Side-chain requirements for a minibinder against a SpaA-like prealbumin fold protein

The surface that the binder covers on its target, a SpaA-like prealbumin fold domain-containing protein from Bacillales, is made of β-strands and their adjoining loops, where aromatic side chains lie among charged and polar ones. Every structure and binding outcome described here is computed, and none has been measured.

Target sequence: MNKTVKYAIRFLAVPFVTGAVLFSTAATQNIQAASEPSLQIQKNEVGTLEITLTAMEWKYDHNEPGGFKYYPGNNLADVEFTIYNKKDNTAYAKKRTDKNGKVSFQLPLNLSFSCKQTSAYPEINGGRYVPETRTFSGSFKTNGEIYQHTVYNMFTLY

Starting sequence of the 90-residue minibinder: MSSRLLTPVKAFRVPFFDERRGEDSVRVVLILRDEDDGRFLVLTIDANNDPDIPPRPRGIRPYAEDLSYDEALALAEELAEEFEEEVRAR

In silico complex, binder last:
């Protein structure tokens, strides 16, 4: 039975200046007490998850003990990643890596999410890049947080 | 990039039972492309036949280098066929 590794990817927002937090709290109370909130509230509070999918290439070198070693290679394009809402395990968003092997999700603050690679790069050269089966999890707590994560797919001949 | 890196571009797999080790094994005939000059090398490895662990090659045997792809392919096919015959005879 495969166990999903649950890493709570927590961004440390603790280094923020305490005075700024207190000022923001006062501003929030004023907004709640005032007029038509929908016209004065911009609800673009998100964190950004940036994923890079990197191939690990298995290469032969005459000078290596054991002959073979893994090296970072090109990033892998057109591979699907899915964000799930952890509270109900429903898919929240699906995107594919771009030509540079990168994909970005803007996720609402306080969404408890998990992220999984949900497709594999096509077989090439008589082998394959093994998709990552582990998920990773997290939540964003501060507007404009950015978290960068690299996923590796190892080349294998099997 | 340091020199003399070669990238696998084709593999022929021949399963066999390794009686010395008492385990299922695979011989892989590999065609490798030299990253510096684009020429090809053919070698064989033996490995455990278990997809759940990374390959650990043993018995690395180079056969020819500085080949065109067509030359490498012909040699690799011949080696794979010869090993298949050897396995069947045992």
């Amino acid at each position: 039975m495969n166990k999903t590794v649950k890493y709570a990817i927590r961004f440390l927002a603790v280094p923020f200046v305490t005075g700024a937090v207190l000022f923001s709290t006062a501003a929030t109370q004023n907004i709640q007490a005032a007029s038509e909130p929908s016209l004065q509230i911009q609800k673009n509070e998100v964190g950004t998850l940036e994923i890079t999918l990197t191939a690990m290439e298995w290469k032969y070198d005459h000078n290596e003990p054991g002959g073979f070693k893994y090296y970072p290679g090109n990033n892998l394009a057109d591979v699907e990643f899915t964000i799930y809402n952890k509270k109900d395990n429903t898919a929240y968003a699906k995107k594919r890596t771009d030509k540079n092997g990168k994909v970005s999700f803007q996720l609402p603050l306080n969404l408890s999410f998990s992220c999984k690679q949900t497709s594999a790069y096509p077989e090439i050269n008589g082998g394959r890049y093994v998709p990552e089966t582990r998920t990773f999890s997290g939540s964003f707590k501060t507007n404009g947080e950015i978290y960068q994560h690299t996923v590796y797919n190892m080349f294998t001949l099997y | 990039m340091s020199s003399r890196l070669l990238t696998p571009v084709k593999a022929f797999r021949v399963p066999f039972f390794d009686e010395r080790r008492g385990e299922d094994s695979v011989r892989v005939v590999l065609i490798l492309r030299d990253e510096d000059d684009g020429r090809f090398l053919v070698l064989t490895i033996d490995a455990n036949n278990d997809p759940d662990i990374p390959p650990r090659p043993r018995g690395i045997r180079p056969y020819a280098e500085d080949l065109s792809y067509d030359e490498a392919l012909a040699l690799a096919e011949e080696l794979a066929e010869e090993f298949e015959e050897e396995v069947r005879a045992r």

In the starting model, the binder's first strand pairs with the target through a backbone hydrogen bond from L6 to target Y60, while its other strands lay hydrophobic side chains against target Y60, F68 and L157. Each candidate is made by editing the incumbent, the best binder so far, and is compared with it.

The first candidate places E35W/I60L/E65D on the binder, and predicted binding is sharply down. No reliable complex emerges. In the incumbent, loop residue E35 forms a salt bridge with target K59, while on the fourth strand I60 rests on target F68 and E65 grazes target H62. Losing the salt bridge to a bulky, neutral tryptophan is a plausible cause, although the two conservative edits cannot be excluded.

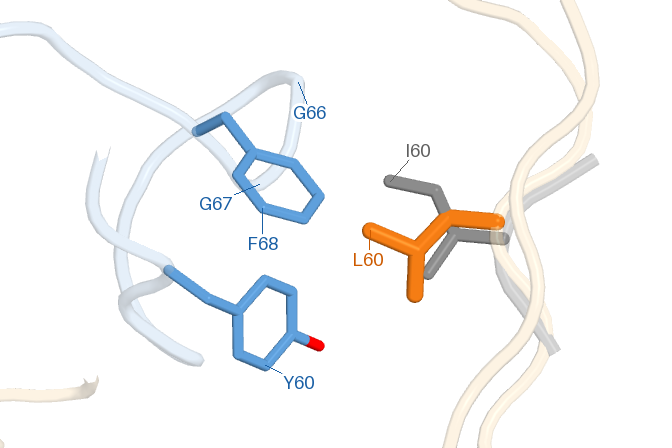
I60L, laid onto the earlier pose near target Y60, G66, G67 and F68, with the old side chain gray, the new one orange and target residues blue. Only one of the repeated predictions is pictured each time, with dashes for its possible hydrogen bonds; some don't hold up in repeat predictions, and the text doesn't count them.

After L6W, the predicted affinity for the target is higher. This first-strand position keeps its backbone hydrogen bond and packing with target Y60, and the larger indole also reaches target H62. Elsewhere, binder S3 gains a hydrogen bond to target D61, A11 meets target G126, and L41 replaces L32 against target Y60. The gain belongs to this single edit, probably because a broad ring suits the neighbouring target rings. The candidate becomes the incumbent.

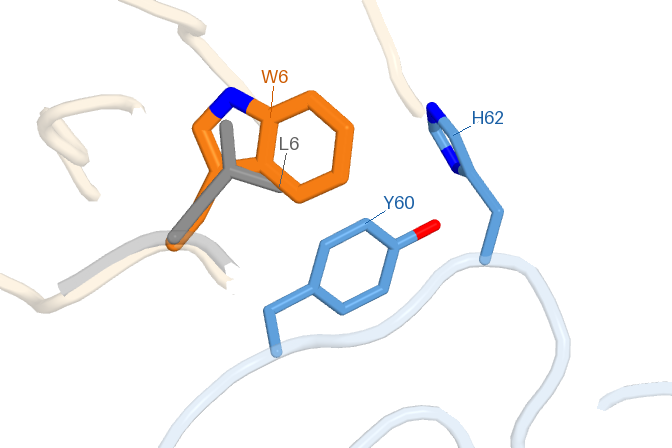
L6W beside target Y60 and H62, with the old binder laid onto the new pose.

Computed affinity following L5D/D52T/R56E decreases greatly, and the binder cannot be placed with confidence. Of these loop residues, L5 had nestled against target K59, D61 and Y71, D52 had paired with target R128, and R56 had no regular partner. Aspartate at position 5 removes hydrophobic surface and brings a negative charge near target D61, which may compound the loss of the salt bridge.

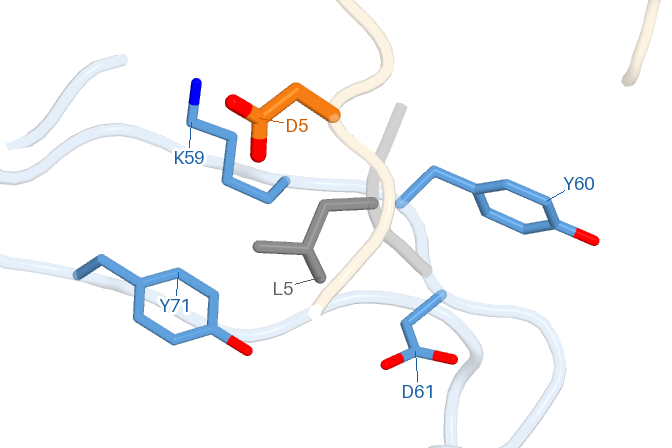
L5D with target K59, Y60, D61 and Y71.

If W6L/E35K/L43R is introduced, binding is expected to weaken severely. The edits remove the ring that reached target H62, set a lysine opposite target K59, and put a charge on the third strand where L43 lay against target Y60. Each could be harmful, but with no dependable model of the complex their shares remain unknown.

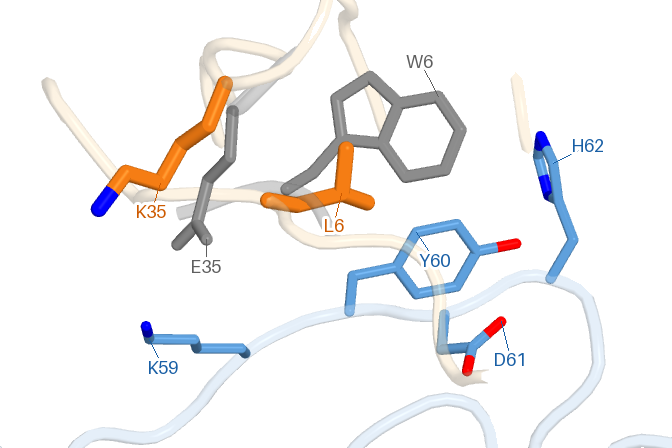
W6L and E35K, laid onto the earlier pose near target K59, Y60, D61 and H62.

With S3N/L5G/V9S, the modelled association seems to deteriorate markedly, leaving no settled pose. Binder S3 had hydrogen-bonded to target D61, and V9 had only brushed target N125. Glycine at position 5 removes the side chain that met target K59, D61 and Y71 and should loosen the loop, so suspicion again falls on the loss of L5.

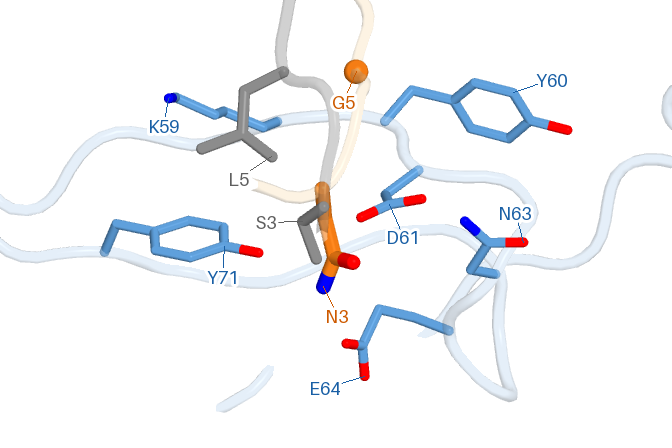
L5G and S3N with target K59, Y60, D61, N63, E64 and Y71.

The R4V/L30F/I60W candidate is predicted to bind less strongly than the incumbent. V4 gains a backbone hydrogen bond with target H62, second-strand F30 leaves target F68 for W58 and L157, and W60 spreads over target Y60, G66, G67 and F68. However, binder S3 loses its bond to target D61, and L5 slips off target K59. The larger rings may disturb the fit, and the added contacts evidently do not compensate.

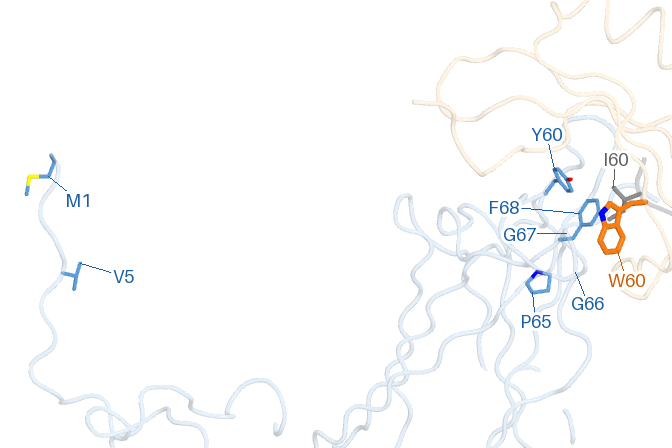
I60W with nearby target residues, including Y60, G66, G67 and F68.

P51D/I53F/P54L on the binder leaves predicted binding flat. This loop gives up backbone hydrogen bonds to target R128 and T156 and its contact with target Y158, while the new L54 settles against target Y70 and M154. The first strand also loses its hold on target G126. New hydrophobic packing may offset these losses, or the lost contacts may matter little. The L6W design remains the incumbent.

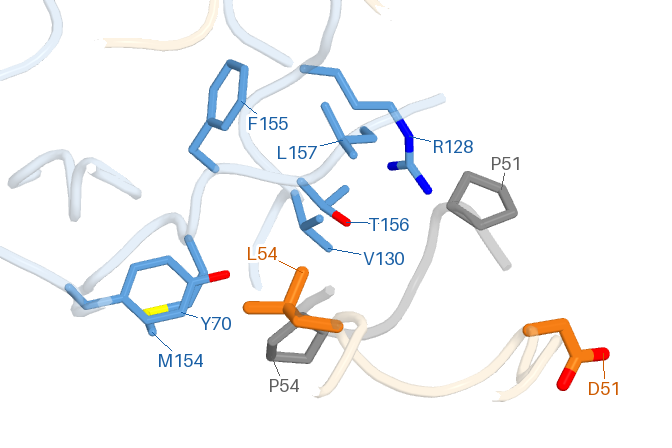
P54L and P51D with target residues including Y70, R128, M154 and T156.

After L32E/E35I/I60K, predicted affinity is far lower, and no credible bound arrangement is found. Binder L32, on the second strand, had lain at the edge of target Y60 and F68, and I60 had leaned on the latter. Charges beside these rings are probably costly to strip of water, and isoleucine at position 35 cannot keep the salt bridge to target K59.

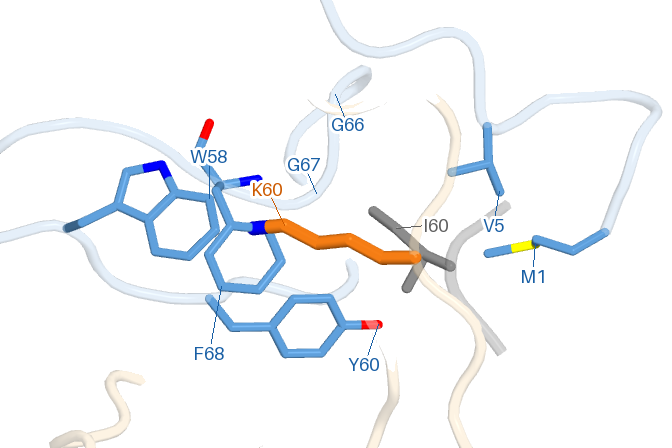
I60K, laid onto the earlier pose near target residues including W58, Y60 and F68.

Modelled affinity following T7S/F12L/P55E is maintained. On the first strand, S7 skims target K59 as threonine did, and position 12 has no lasting contact in either form. In the loop, E55 still lies against target W58 but no longer against T156. These positions appear tolerant of the edits, which are not carried forward.

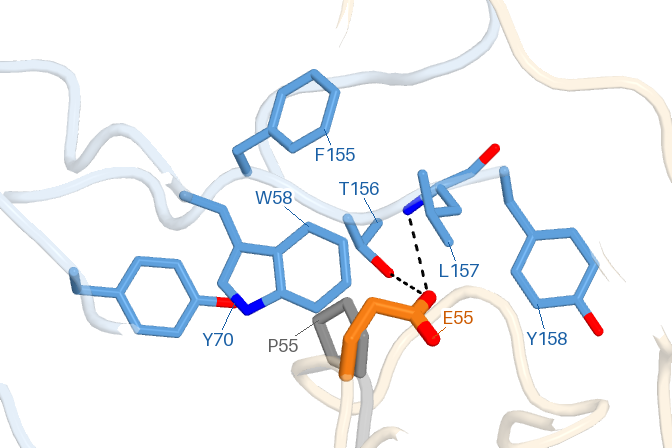
P55E with target W58, Y70, F155, T156, L157 and Y158.

If V28F/R56F/I60A is introduced, binding is predicted to stay about the same. Second-strand F28 extends from target L157 to Y158, F56 finds no partner, and the small A60 scarcely reaches target Y60 and F68. The binder shifts, so that its L32 and L43 now cover target F68. Neighbouring leucines may thus compensate for a smaller residue at position 60, but the incumbent stands.

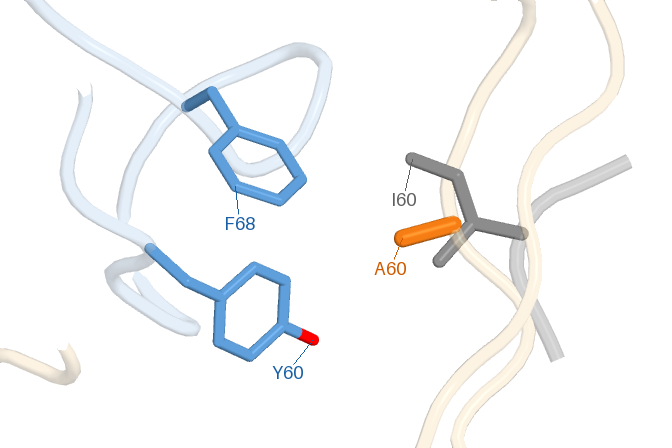
I60A near target Y60 and F68, with the old binder laid onto the new pose.

With W6L/R56L/I60F, the computed association seems to deteriorate steeply, and the binder's placement becomes uncertain. Reverting W6 gives up the earlier gain near target H62, yet the starting design docked with leucine there. Since binder R56 had no steady contact, crowding of F60 against target F68 is a possible further cause, though the contacts do not establish it.

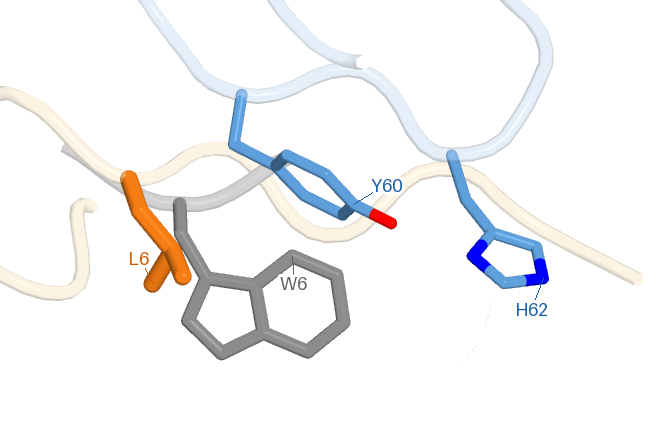
W6L with target Y60 and H62.

The R4Q/I45K/D52P candidate is expected to bind far less strongly than the incumbent, and it yields no trustworthy complex. Third-strand I45 had packed against target W58, so lysine would bring a charge into a hydrophobic contact. Proline at position 52 removes the salt bridge to target R128 and constrains the loop. Binder R4, only lightly in touch with target Y60 and D61, seems a less likely cause.

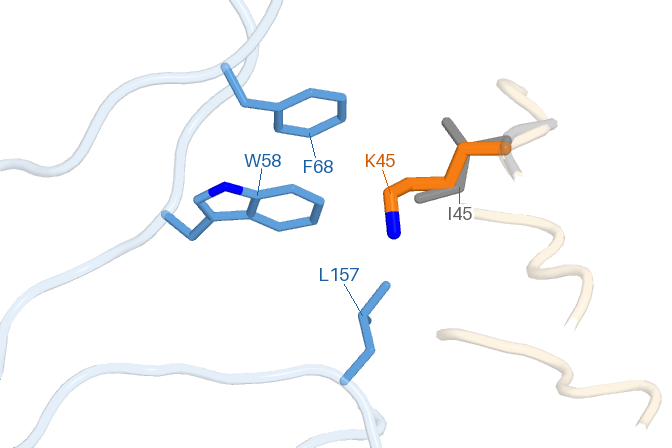
I45K, laid onto the earlier pose near target W58, F68 and L157.

E35D alone leaves predicted binding level with the incumbent. The shorter aspartate keeps the salt bridge to target K59 but no longer packs against it, and binder A11 and R13 lose contact with target G126. Charge therefore appears to matter more than length here, consistent with the poor showing of every candidate that removed the acid, although those all carried other edits. Glutamate is retained.

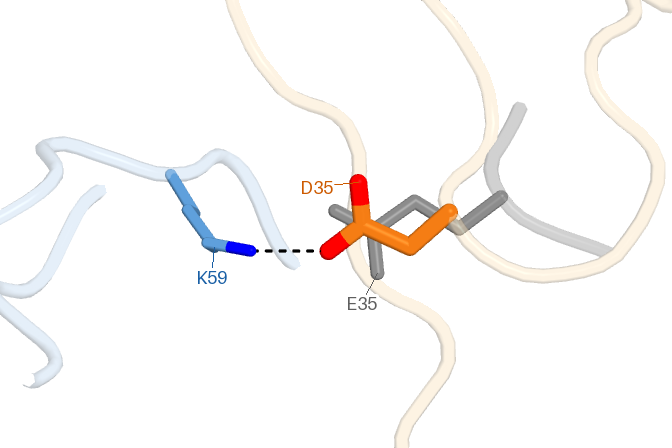
E35D with target K59.

After W6Y/N48P/P55N, the computed affinity is higher. Y6 preserves the backbone bond to target Y60 and the packing on Y60 and H62, while P48, like the asparagine before it, has no stable contact. N55 keeps proline's packing on target W58 and T156 and adds hydrogen bonds to target Y70 and the backbone of F155 and L157. Binder L41 and E65 also engage target H62. An amide can both donate and accept hydrogen bonds, unlike proline or the glutamate tried earlier, so N55 is the likeliest contributor, though it is not isolated. All three edits pass into the new incumbent.

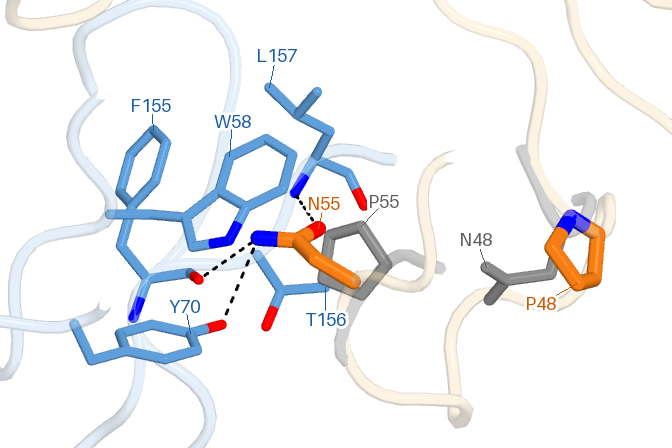
P55N and N48P with target W58, Y70, F155, T156 and L157, the old binder laid onto the new pose.

Predicted affinity following T7N/D52L/Y63H is essentially unchanged. N7 sits more fully against target K59, L52 gives up what had become a glancing contact with target R128, and fourth-strand position 63 stays out of the interface. The acid at position 52 thus seems dispensable in this background. None of the edits is adopted.

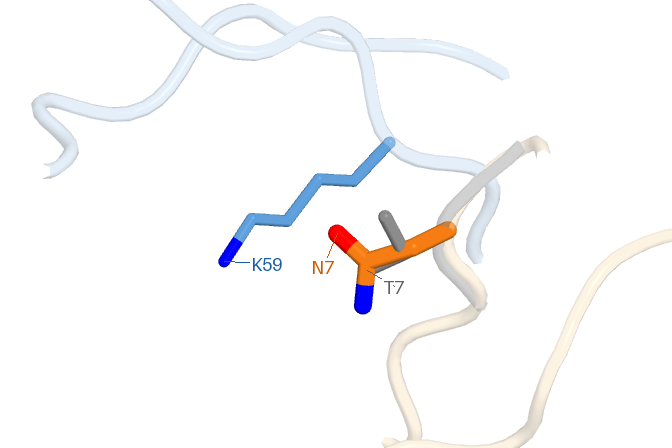
T7N with target K59.

If V26I/R58M/P62W is introduced, modelled binding weakens. Second-strand I26 makes fuller contact with target Y158, and binder position 58 remains unengaged. On the fourth strand, P62 had just reached target Y60, whereas W62 finds no steady partner. Binder L41 and E65 lose target H62, and R13 loses its packing on target Y158. These indirect losses may explain the decline.

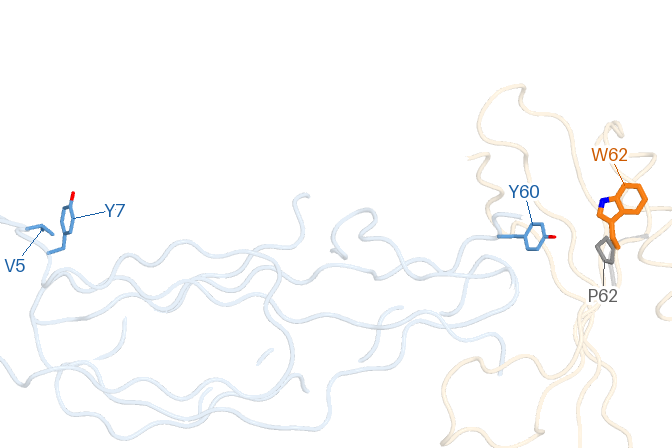
P62W with target V5, Y7 and Y60.

With T7N/P8N/P62E, the predicted association seems to improve. N7 lies against target K59, and N8 keeps proline's contact with target F155 while hydrogen-bonding to the backbone of target W58. E62 packs against target Y60 and hydrogen-bonds to both it and target H62, which also gains a bond from binder Y6 as L41 and E65 withdraw. Because T7N appeared earlier without benefit, N8 and E62 are the more probable sources, and a carboxylate plausibly suits these polar rings better than tryptophan did. This candidate becomes the incumbent.

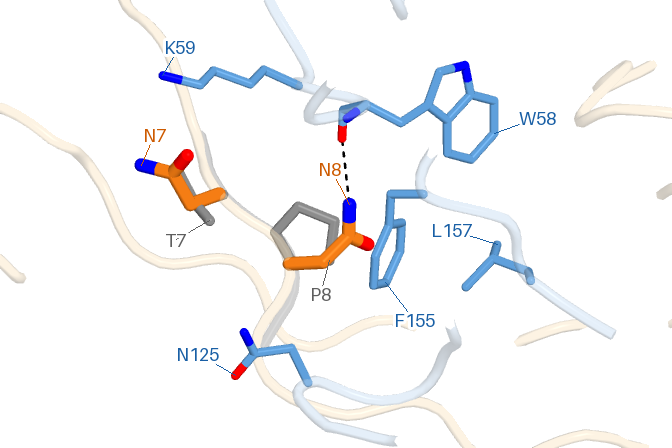
P8N and T7N with target W58, K59, N125, F155 and L157.

The Y63H candidate is predicted to bind about as strongly as the incumbent. Neither ring makes a persistent contact with the target, even though the position adjoins binder E62, which probably explains the indifference. Tyrosine stays.

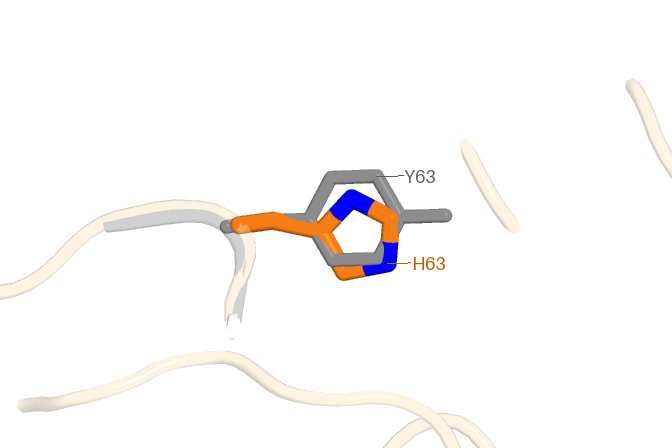
Y63H, with no target residue close enough to be drawn.

The best design overall is the one produced by T7N/P8N/P62E. It differs from the start by L6Y/T7N/P8N/N48P/P55N/P62E, is predicted to bind far better, and has a confidently modelled interface.

Final sequence: MSSRLYNNVKAFRVPFFDERRGEDSVRVVLILRDEDDGRFLVLTIDAPNDPDIPNRPRGIREYAEDLSYDEALALAEELAEEFEEEVRAR

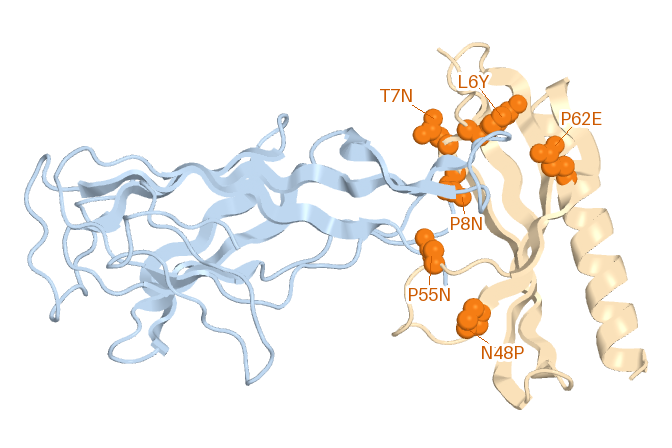
The whole final complex, with the target pale blue, the binder pale orange and side chains that differ from the start as orange spheres.

The predictions favor a binder that pairs its first strand with the backbone of target Y60 and presents an aromatic ring, tryptophan or tyrosine, from position 6 to target Y60 and H62. Nearby, they favor leucine at position 5 against target K59, D61 and Y71, and an acid of either length at position 35 opposite target K59. Aliphatic side chains at binder positions 30, 32, 41, 43, 45 and 60 cover target W58, Y60, F68 and L157. Around that patch, the favored residues form hydrogen bonds: asparagine at 8 to the backbone of target W58, asparagine at 55 to target Y70, F155 and L157, and glutamate at 62 to target Y60 and H62, although each arrived with other edits.

The changes to avoid, likewise inferred from combined edits, are charges at binder positions 32, 43, 45 and 60, loss of L5 or of the acid at 35, and large aromatic residues at 60 or 62. Binder positions 7, 12 and 63 appear tolerant. In the models, this target is best served by moderately sized hydrophobic side chains over its aromatic patch, bordered by polar groups matched to its own.